A binder for this site on UPF0102 protein COA74_10475, from a Gammaproteobacteria bacterium, faces a mixed chemical problem. Greasy side chains lie among lysines, an arginine, aspartates and exposed backbone, so covering the nonpolar surface also means accommodating charges and hydrogen-bonding groups. The starting design is an 85-residue minibinder that lays its first helix across this patch.

Target sequence: MKVTSIELGREAETFAAKMLMDNGLHLIEKNVNFRVGELDLIMKDKDSLVFVEVKRRKQNKFGGALESITAVKKKRLTRAALAYLQRKKLMDKVACRFDLVAVTDTNGQLTAQWIKNIF

Starting binder sequence: MTRAERSNLKLKLLVIYLANISPEEKYEDLLEEAREYVGEDYPVIKFIKLLKDIKTDEEMERKFKPFLKFLNELFEKEDAEDAAQ

Computed backbone of the complex, before any changes:
């Protein structure tokens, strides 16, 4: 059976969301799209809205997961976050941050590295 | 400023910076918004003024990262002070 890249991405997002919920965060929305960018996971951490980028990698071969976020990706993430706050009428009403979850697949076993406050 | 206002102001600054070659007008608009919350001696005001005057992409890239680091440290301190009240 072949697993598509879309299915692999969804699996990584589900794994990341579960790990974050186990750590006390609450899932708000998944896969929110705007013309200017997209948001993988939107979580709530106490009073903060957390925009989580999920990166799936095969085997634990990291040259710095945070360093692999390109300027173009940063631009899309921040624009999408602003659009989200505007759509939800939350501008200046809720604090927000950006987190990264790097999901590593090692022979079918998923592990996650969670990096808070990446910007 | 509240924690939400600080956080959202930082987001707006990032959007302007990451747009590449942003016109001075966008920094001036953000500066006027910040003035609704804080006075001229507050560090974020000085920050935006300095960024507004930078004329090359190379200087902007070189200077923005330290400014962002300082701003993050400042907001973390103020957030902690707010939580302690």
């Amino acid at each position: 059976m072949k697993v598509t890249s879309i299915e692999l991405g969804r699996e990584a997002e589900t794994f990341a969301a579960k790990m974050l919920m186990d750590n006390g965060l609450h899932l708000i929305e998944k896969n929110v799209n705007f013309r200017v960018g997209e948001l993988d996971l939107i979580m709530k951490d106490k009073d903060s809205l957390v925009f989580v980028e999920v990166k799936r990698r095969k085997q634990n071969k990291f040259g710095g997961a945070l360093e692999s976020i390109t300027a173009v990706k940063k631009k899309r993430l921040t624009r999408a976050a602003l659009a989200y706050l505007q759509r939800k009428k939350l501008m200046d009403k809720v604090a927000c941050r950006f987190d990264l979850v790097a999901v590593t697949d090692t022979n079918g076993q998923l592990t996650a590295q969670w990096i808070k406050n990446i910007f | 400023m509240t924690r939400a206002e600080r956080s959202n102001l930082k987001l707006k600054l990032l959007v302007i910076y990451l747009a590449n070659i942003s016109p001075e007008e966008k920094y001036e608009d953000l500066l006027e918004e910040a003035r609704e919350y804080v006075g001229e001696d507050y560090p974020v005001i000085k920050f935006i003024k300095l960024l507004k005057d930078i004329k090359t992409d190379e200087e902007m890239e070189r200077k923005f990262k330290p400014f962002l680091k300082f701003l993050n440290e400042l907001f973390e301190k103020e957030d902690a002070e707010d939580a302690a009240q």

All structures here, and all verdicts on whether a mutation helps, harms or preserves binding, come from computation rather than measurement. Each round mutates the working design, the best binder so far.

Round 1 makes K12Y, replacing a binder lysine that rests against the target's Met91. Predicted affinity falls sharply, and the start remains the working design. The variant has no reliable modelled pose, but a rigid ring may fit poorly where a flexible, charged chain lay.

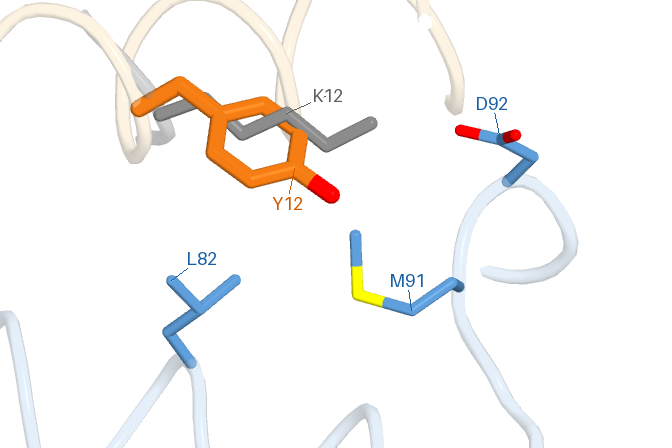
K12Y near the target's Leu82, Met91 and Asp92, with the old side chain gray, the new one orange and target residues blue. Throughout, dashed lines are the polar contacts of just the one model drawn; the discussion ignores those that don't recur across predictions.

Round 2 combines A4V+S7A+K10R+L11Y. Ala4 touches target residues Asp92 to Val94, Ser7 meets Ala95 and hydrogen-bonds to the Cys96 backbone, and Lys10 bonds to the Phe119 backbone. Leu11 nestles among the target's Thr78, Ala81, Leu82 and Phe98. The modelled interaction gets much weaker, and the set is dropped. No dependable pose emerges. Crowding at position 11 or loss of the serine hydroxyl could be responsible, but the mutations cannot be separated.

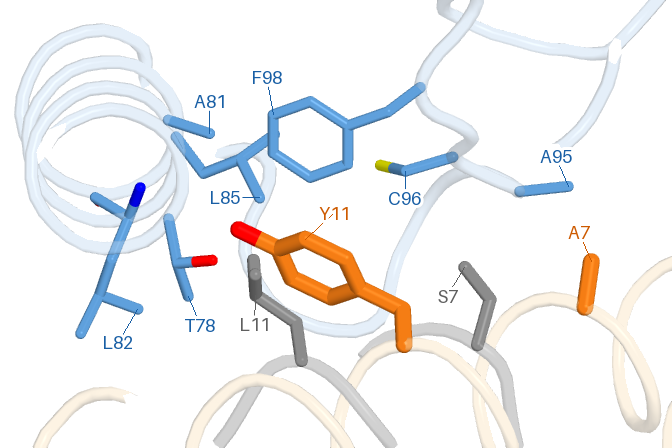
L11Y and S7A with the target's Thr78, Ala81, Leu82, Leu85, Ala95, Cys96 and Phe98.

Round 3 tries N20D at a binder loop residue with no lasting target contact. Predicted affinity rises, and Asp20 enters the working design. It forms a salt bridge with the target's Lys75. Because aspartate is nearly the same shape as asparagine, the added charge is the likely cause.

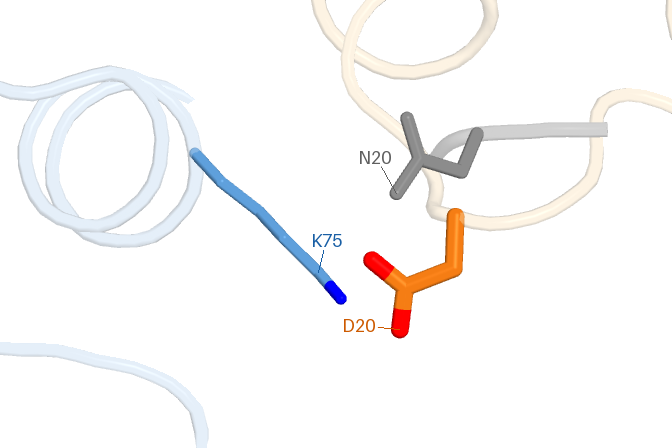
N20D and the target's Lys75.

In round 4, R3K replaces a first-helix arginine that hydrogen-bonds to the target's Ser48 and leans on Ala95. Predicted affinity is essentially unchanged, so Arg3 stays. Lysine keeps the Ala95 contact without the hydrogen bond, suggesting that this bond contributes little.

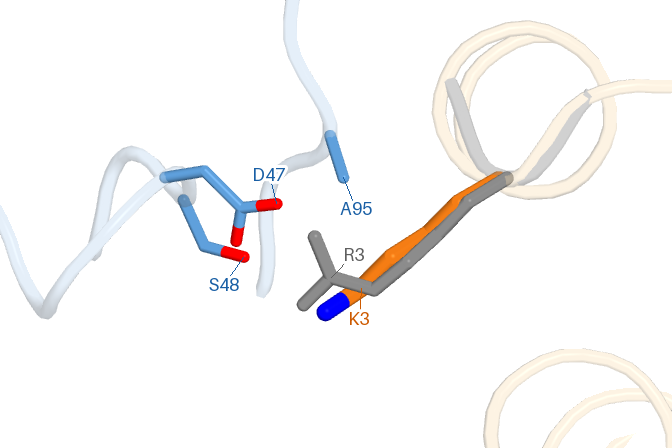
R3K beside the target's Asp47, Ser48 and Ala95.

Round 5 pairs K10R+L11R, altering the binder's link to the target's Phe119 backbone and its leucine in the pocket by Leu82 and Phe98. This variant is predicted to bind far more weakly and is discarded. Its placement is uncertain. Burying a charge in a greasy pocket is probably costly, although K10R, also present in round 2, cannot be cleared.

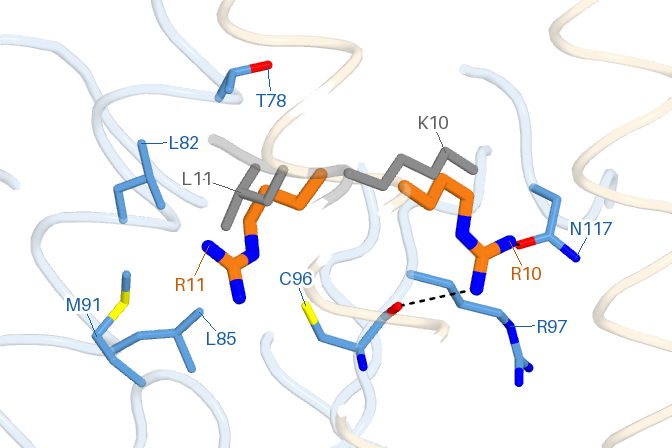
L11R and K10R among the target's Thr78, Leu82, Leu85, Met91, Cys96, Arg97 and Asn117.

Round 6 introduces K12R+V44A. Lys12 lies against the target's Met91, while Val44, in the binder's third helix, has no persistent target contact. Predicted affinity is much higher, and both are carried forward. Arg12 still touches Met91, and Ala44 stays off the interface. Around the target's Asp92, binder Tyr37 adds packing, Ala4 loses contact and Glu33 is no longer close. Binder Asn72 also loses a bond to the target's Phe119 backbone. Easing the Glu33–Asp92 repulsion may help, but neither mutation can be credited alone.

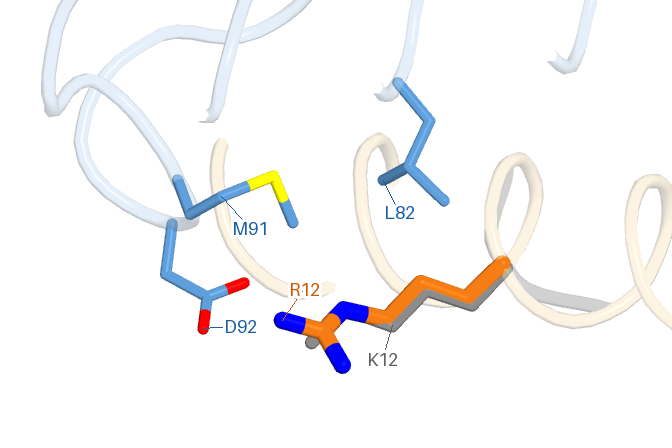
K12R with the target's Leu82, Met91 and Asp92.

Round 7 makes T2H+L11V+R12L+L14K. Thr2 grazes the target's Asp92, Leu11 fills the nonpolar pocket, Arg12 meets Met91, and Leu14 brushes Thr78 and Phe119. Predicted affinity drops steeply, and none is kept. With no trustworthy pose, explanations are tentative: valine may underfill the pocket, and position 12 loses its charge.

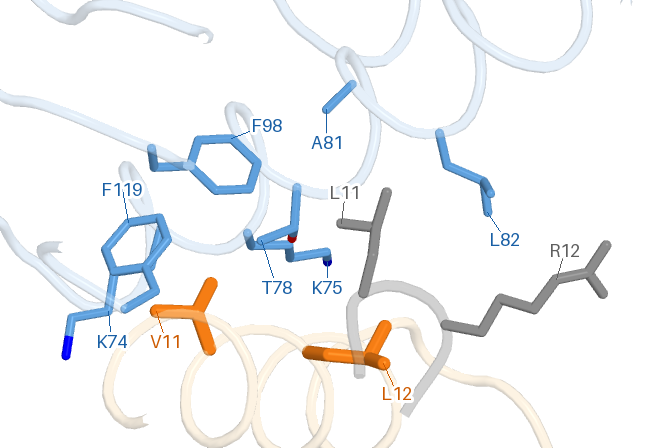
L11V and R12L, laid onto the earlier design's pose, with the target's Lys74, Lys75, Thr78, Ala81, Leu82, Phe98 and Phe119.

Round 8 tests R12K+F70K, changing the arginine on the target's Met91 and a fourth-helix phenylalanine with no regular target contact. The modelled interaction becomes far weaker, so the working design stands. Lys12 keeps Met91 and even forms a salt bridge with the target's Asp92, but binder Glu33 again approaches that aspartate and Tyr37 stops packing against it. Losing Phe70 might also disturb the binder's own core. A new salt bridge does not guarantee a better prediction.

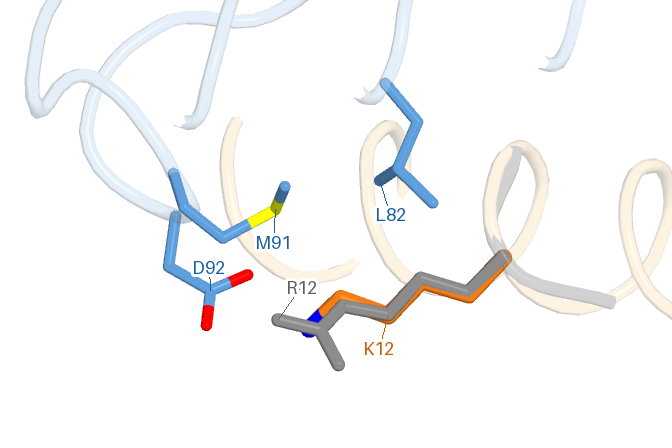
R12K near the target's Leu82, Met91 and Asp92.

In round 9, S7M replaces the serine that touches the target's Ala95 and bonds to the Cys96 backbone. Predicted affinity is much lower, and Ser7 is retained. The model cannot place this variant with confidence. Methionine lacks the hydroxyl and is probably too long for a spot so near the target's backbone.

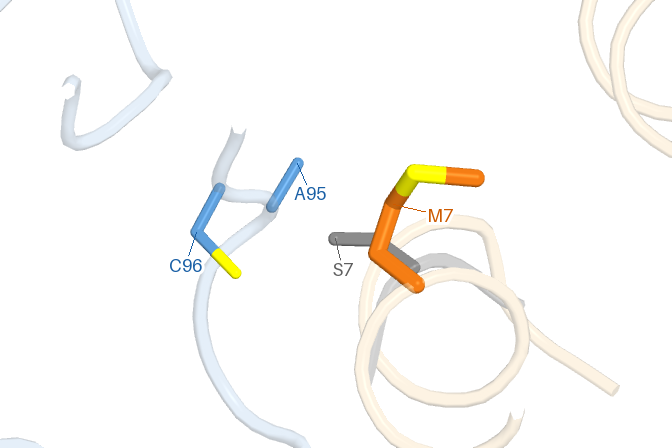
S7M beside the target's Ala95 and Cys96.

Round 10 applies R3M+D20N to the binder's contacts with target Ser48 and Ala95 and its salt bridge to Lys75. Predicted affinity falls a long way, and both are rejected. Neither new residue holds a contact, and new links from binder Glu61 to the target's Ala71 backbone and from binder Phe64 to Lys74 do not compensate. Undoing round 3 probably explains part of the loss, and removing the charge at position 3 may add to it.

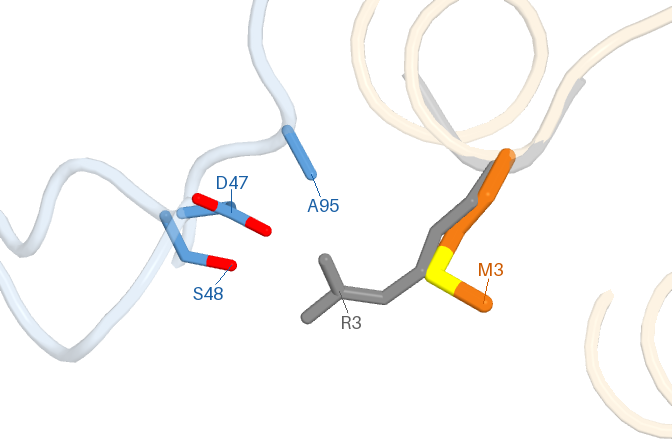
R3M with the target's Asp47, Ser48 and Ala95.

Round 11 makes A4I, enlarging an alanine that sits against the target's Lys93 and Val94. The variant is predicted to bind more weakly, so Ala4 remains. Isoleucine additionally reaches the target's Asp92, but binder Arg3 loses its packing on Ala95 and binder Glu5 its packing on Asp92. The extra bulk seems to displace its neighbors.

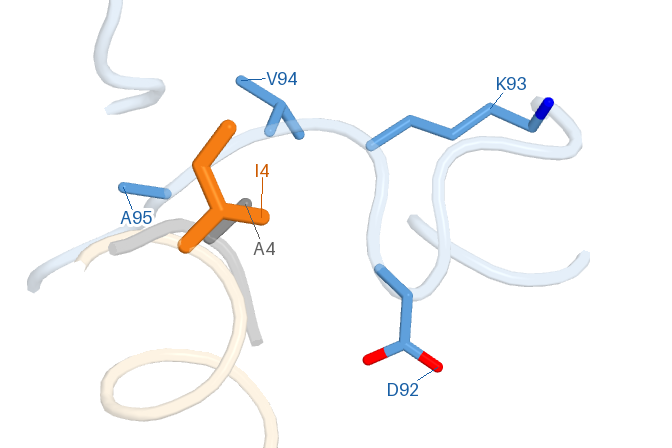
A4I against the target's Asp92, Lys93, Val94 and Ala95.

Round 12 tries R12Q, again at the residue lying on the target's Met91. Predicted affinity is far lower, and the mutation is abandoned. Glutamine only skims the target's Leu82 and Met91. Binder Asn8 trades its bonds to the target's Asp92 and Val94 backbone for one to the Asp92 side chain, Tyr37 loses its hydrogen bond, and Glu33 nears Asp92. A long, positive residue at 12 appears to support this whole network.

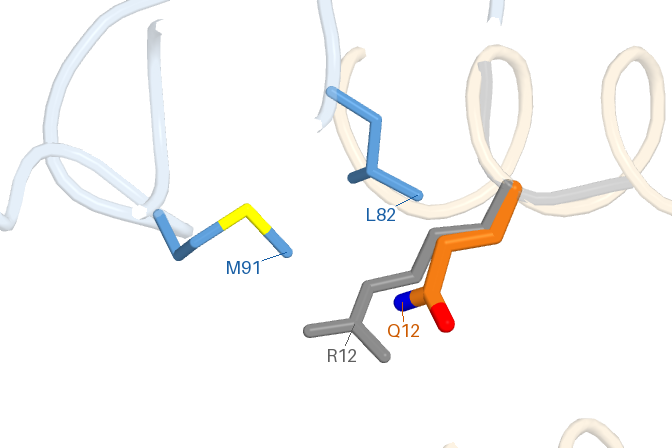
R12Q with the target's Leu82 and Met91.

Round 13 combines R12K+L18Y+E33T+E40D. Arg12 touches the target's Met91 and Leu18 its Lys74 and Lys75, while Glu33 and Glu40 have no steady partners there. The modelled interaction gets stronger, and this becomes the working design. Lys12 holds Met91, and Tyr18 keeps both lysines while reaching the target's Phe119. Binder Lys10 and Leu14 now also pack against Phe119, and Asn72 regains its backbone bond. Thr33 and Asp40 make no lasting contact. The aromatic ring may organize this cluster, and removing Glu33 may make lysine more acceptable at 12 than in round 8, but neither effect is isolated.

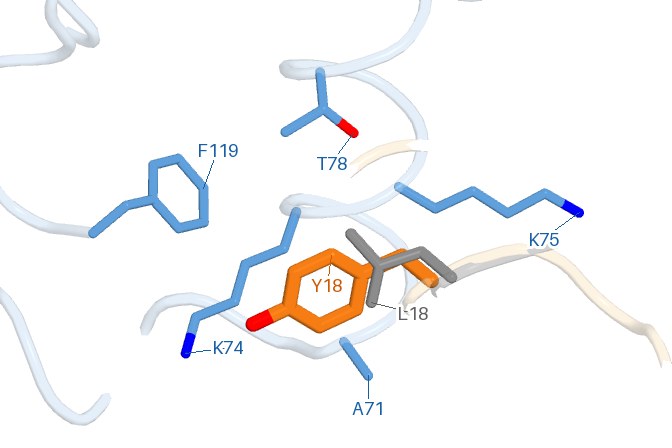
L18Y among the target's Ala71, Lys74, Lys75, Thr78 and Phe119.

Round 14 revisits R3K, with Arg3 still engaging the target's Ser48 and Ala95. Predicted affinity holds level, and arginine stays. Once more, lysine keeps only the Ala95 contact, which apparently suffices.

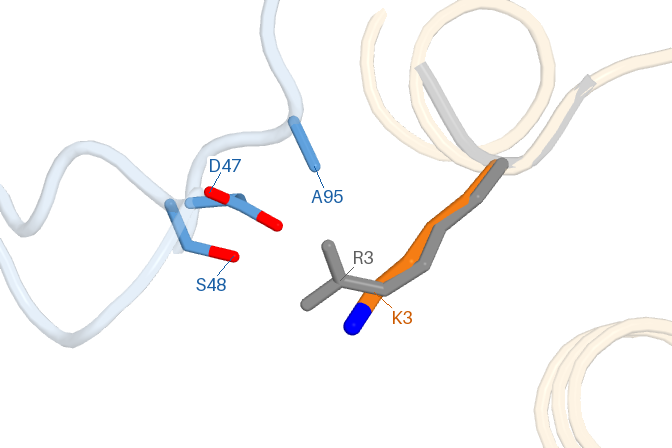
R3K near the target's Asp47, Ser48 and Ala95.

Round 15 makes Y37Q, replacing a second-helix tyrosine that both packs against and hydrogen-bonds to the target's Asp92. The modelled interaction is about as strong as before, and the mutation is not adopted. Glutamine scarcely reaches Asp92, so the tyrosine's contacts look dispensable here.

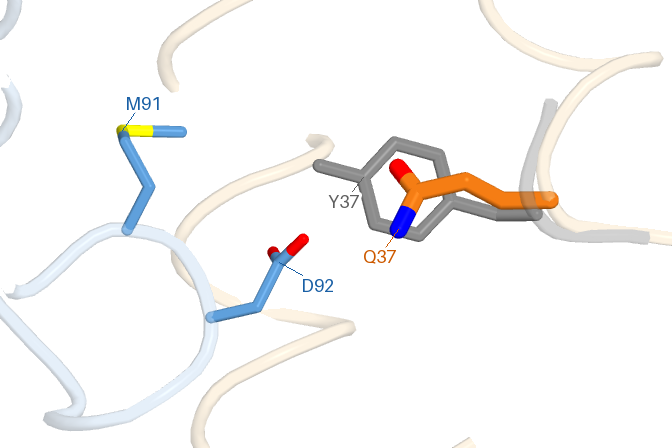
Y37Q with the target's Met91 and Asp92.

Round 16 pairs L14T+Y37T, changing the leucine on the target's Phe119 and the tyrosine on its Asp92. Predicted affinity falls heavily, and neither is kept. Thr37 loses touch with the target, Thr14 only brushes Thr78, and binder Lys10 and Tyr18 stop packing against Phe119. Since position 37 tolerates glutamine, L14T is the likelier cause, although threonine, a poor helix former, could hurt at either position.

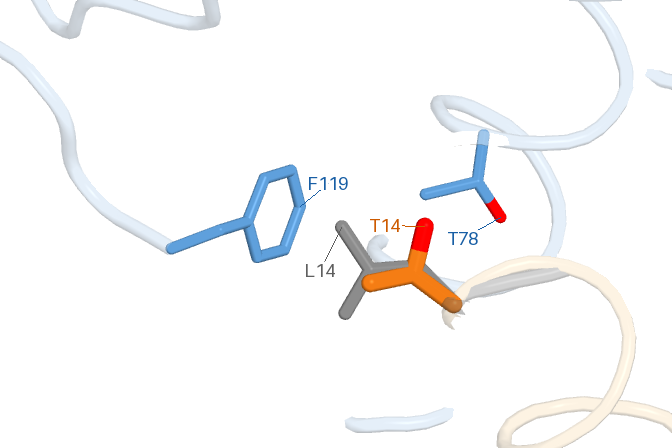
L14T with the target's Thr78 and Phe119.

The best design overall comes from round 13. It carries L18Y+N20D+E33T+E40D+V44A relative to the start, has a confidently modelled interface, and is predicted to bind much more tightly.

Final binder sequence: MTRAERSNLKLKLLVIYYADISPEEKYEDLLETAREYVGDDYPAIKFIKLLKDIKTDEEMERKFKPFLKFLNELFEKEDAEDAAQ

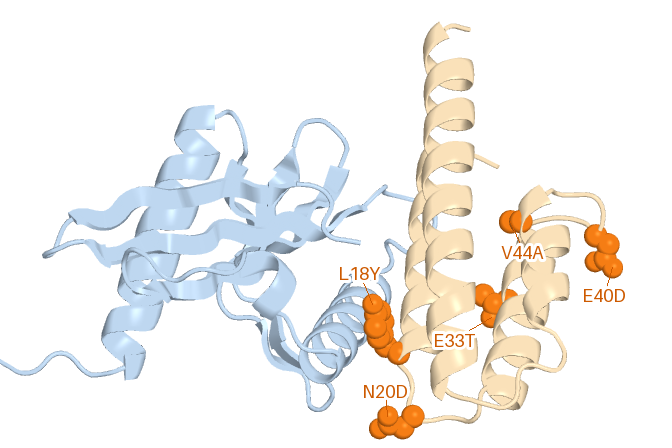
The final complex, with the target pale blue, the binder pale orange and side chains that differ from the start as orange spheres.

For this target, the predictions favor an interface carried by the binder's first helix. Small residues suit positions 4 and 7, with serine bonding to the target's Cys96 backbone and Asn8 to the backbone of Asp92 and Val94. Leu11 and Val15 cover the nonpolar patch around the target's Leu82, though Leu11 is only ever changed in combination and Val15 never. Position 12 favors lysine or arginine over the target's Met91. Lys10, Leu14 and Tyr18 gather around the target's Phe119, and an acidic residue at 20 pairs with its Lys75. Position 3 accepts lysine as well as arginine, and 37 accepts glutamine. The predictions argue against bulk at 4 or 7 and a neutral residue at 12 and, less firmly, against replacing Leu11, putting a polar residue at 14 or placing negative charge near the target's Asp92.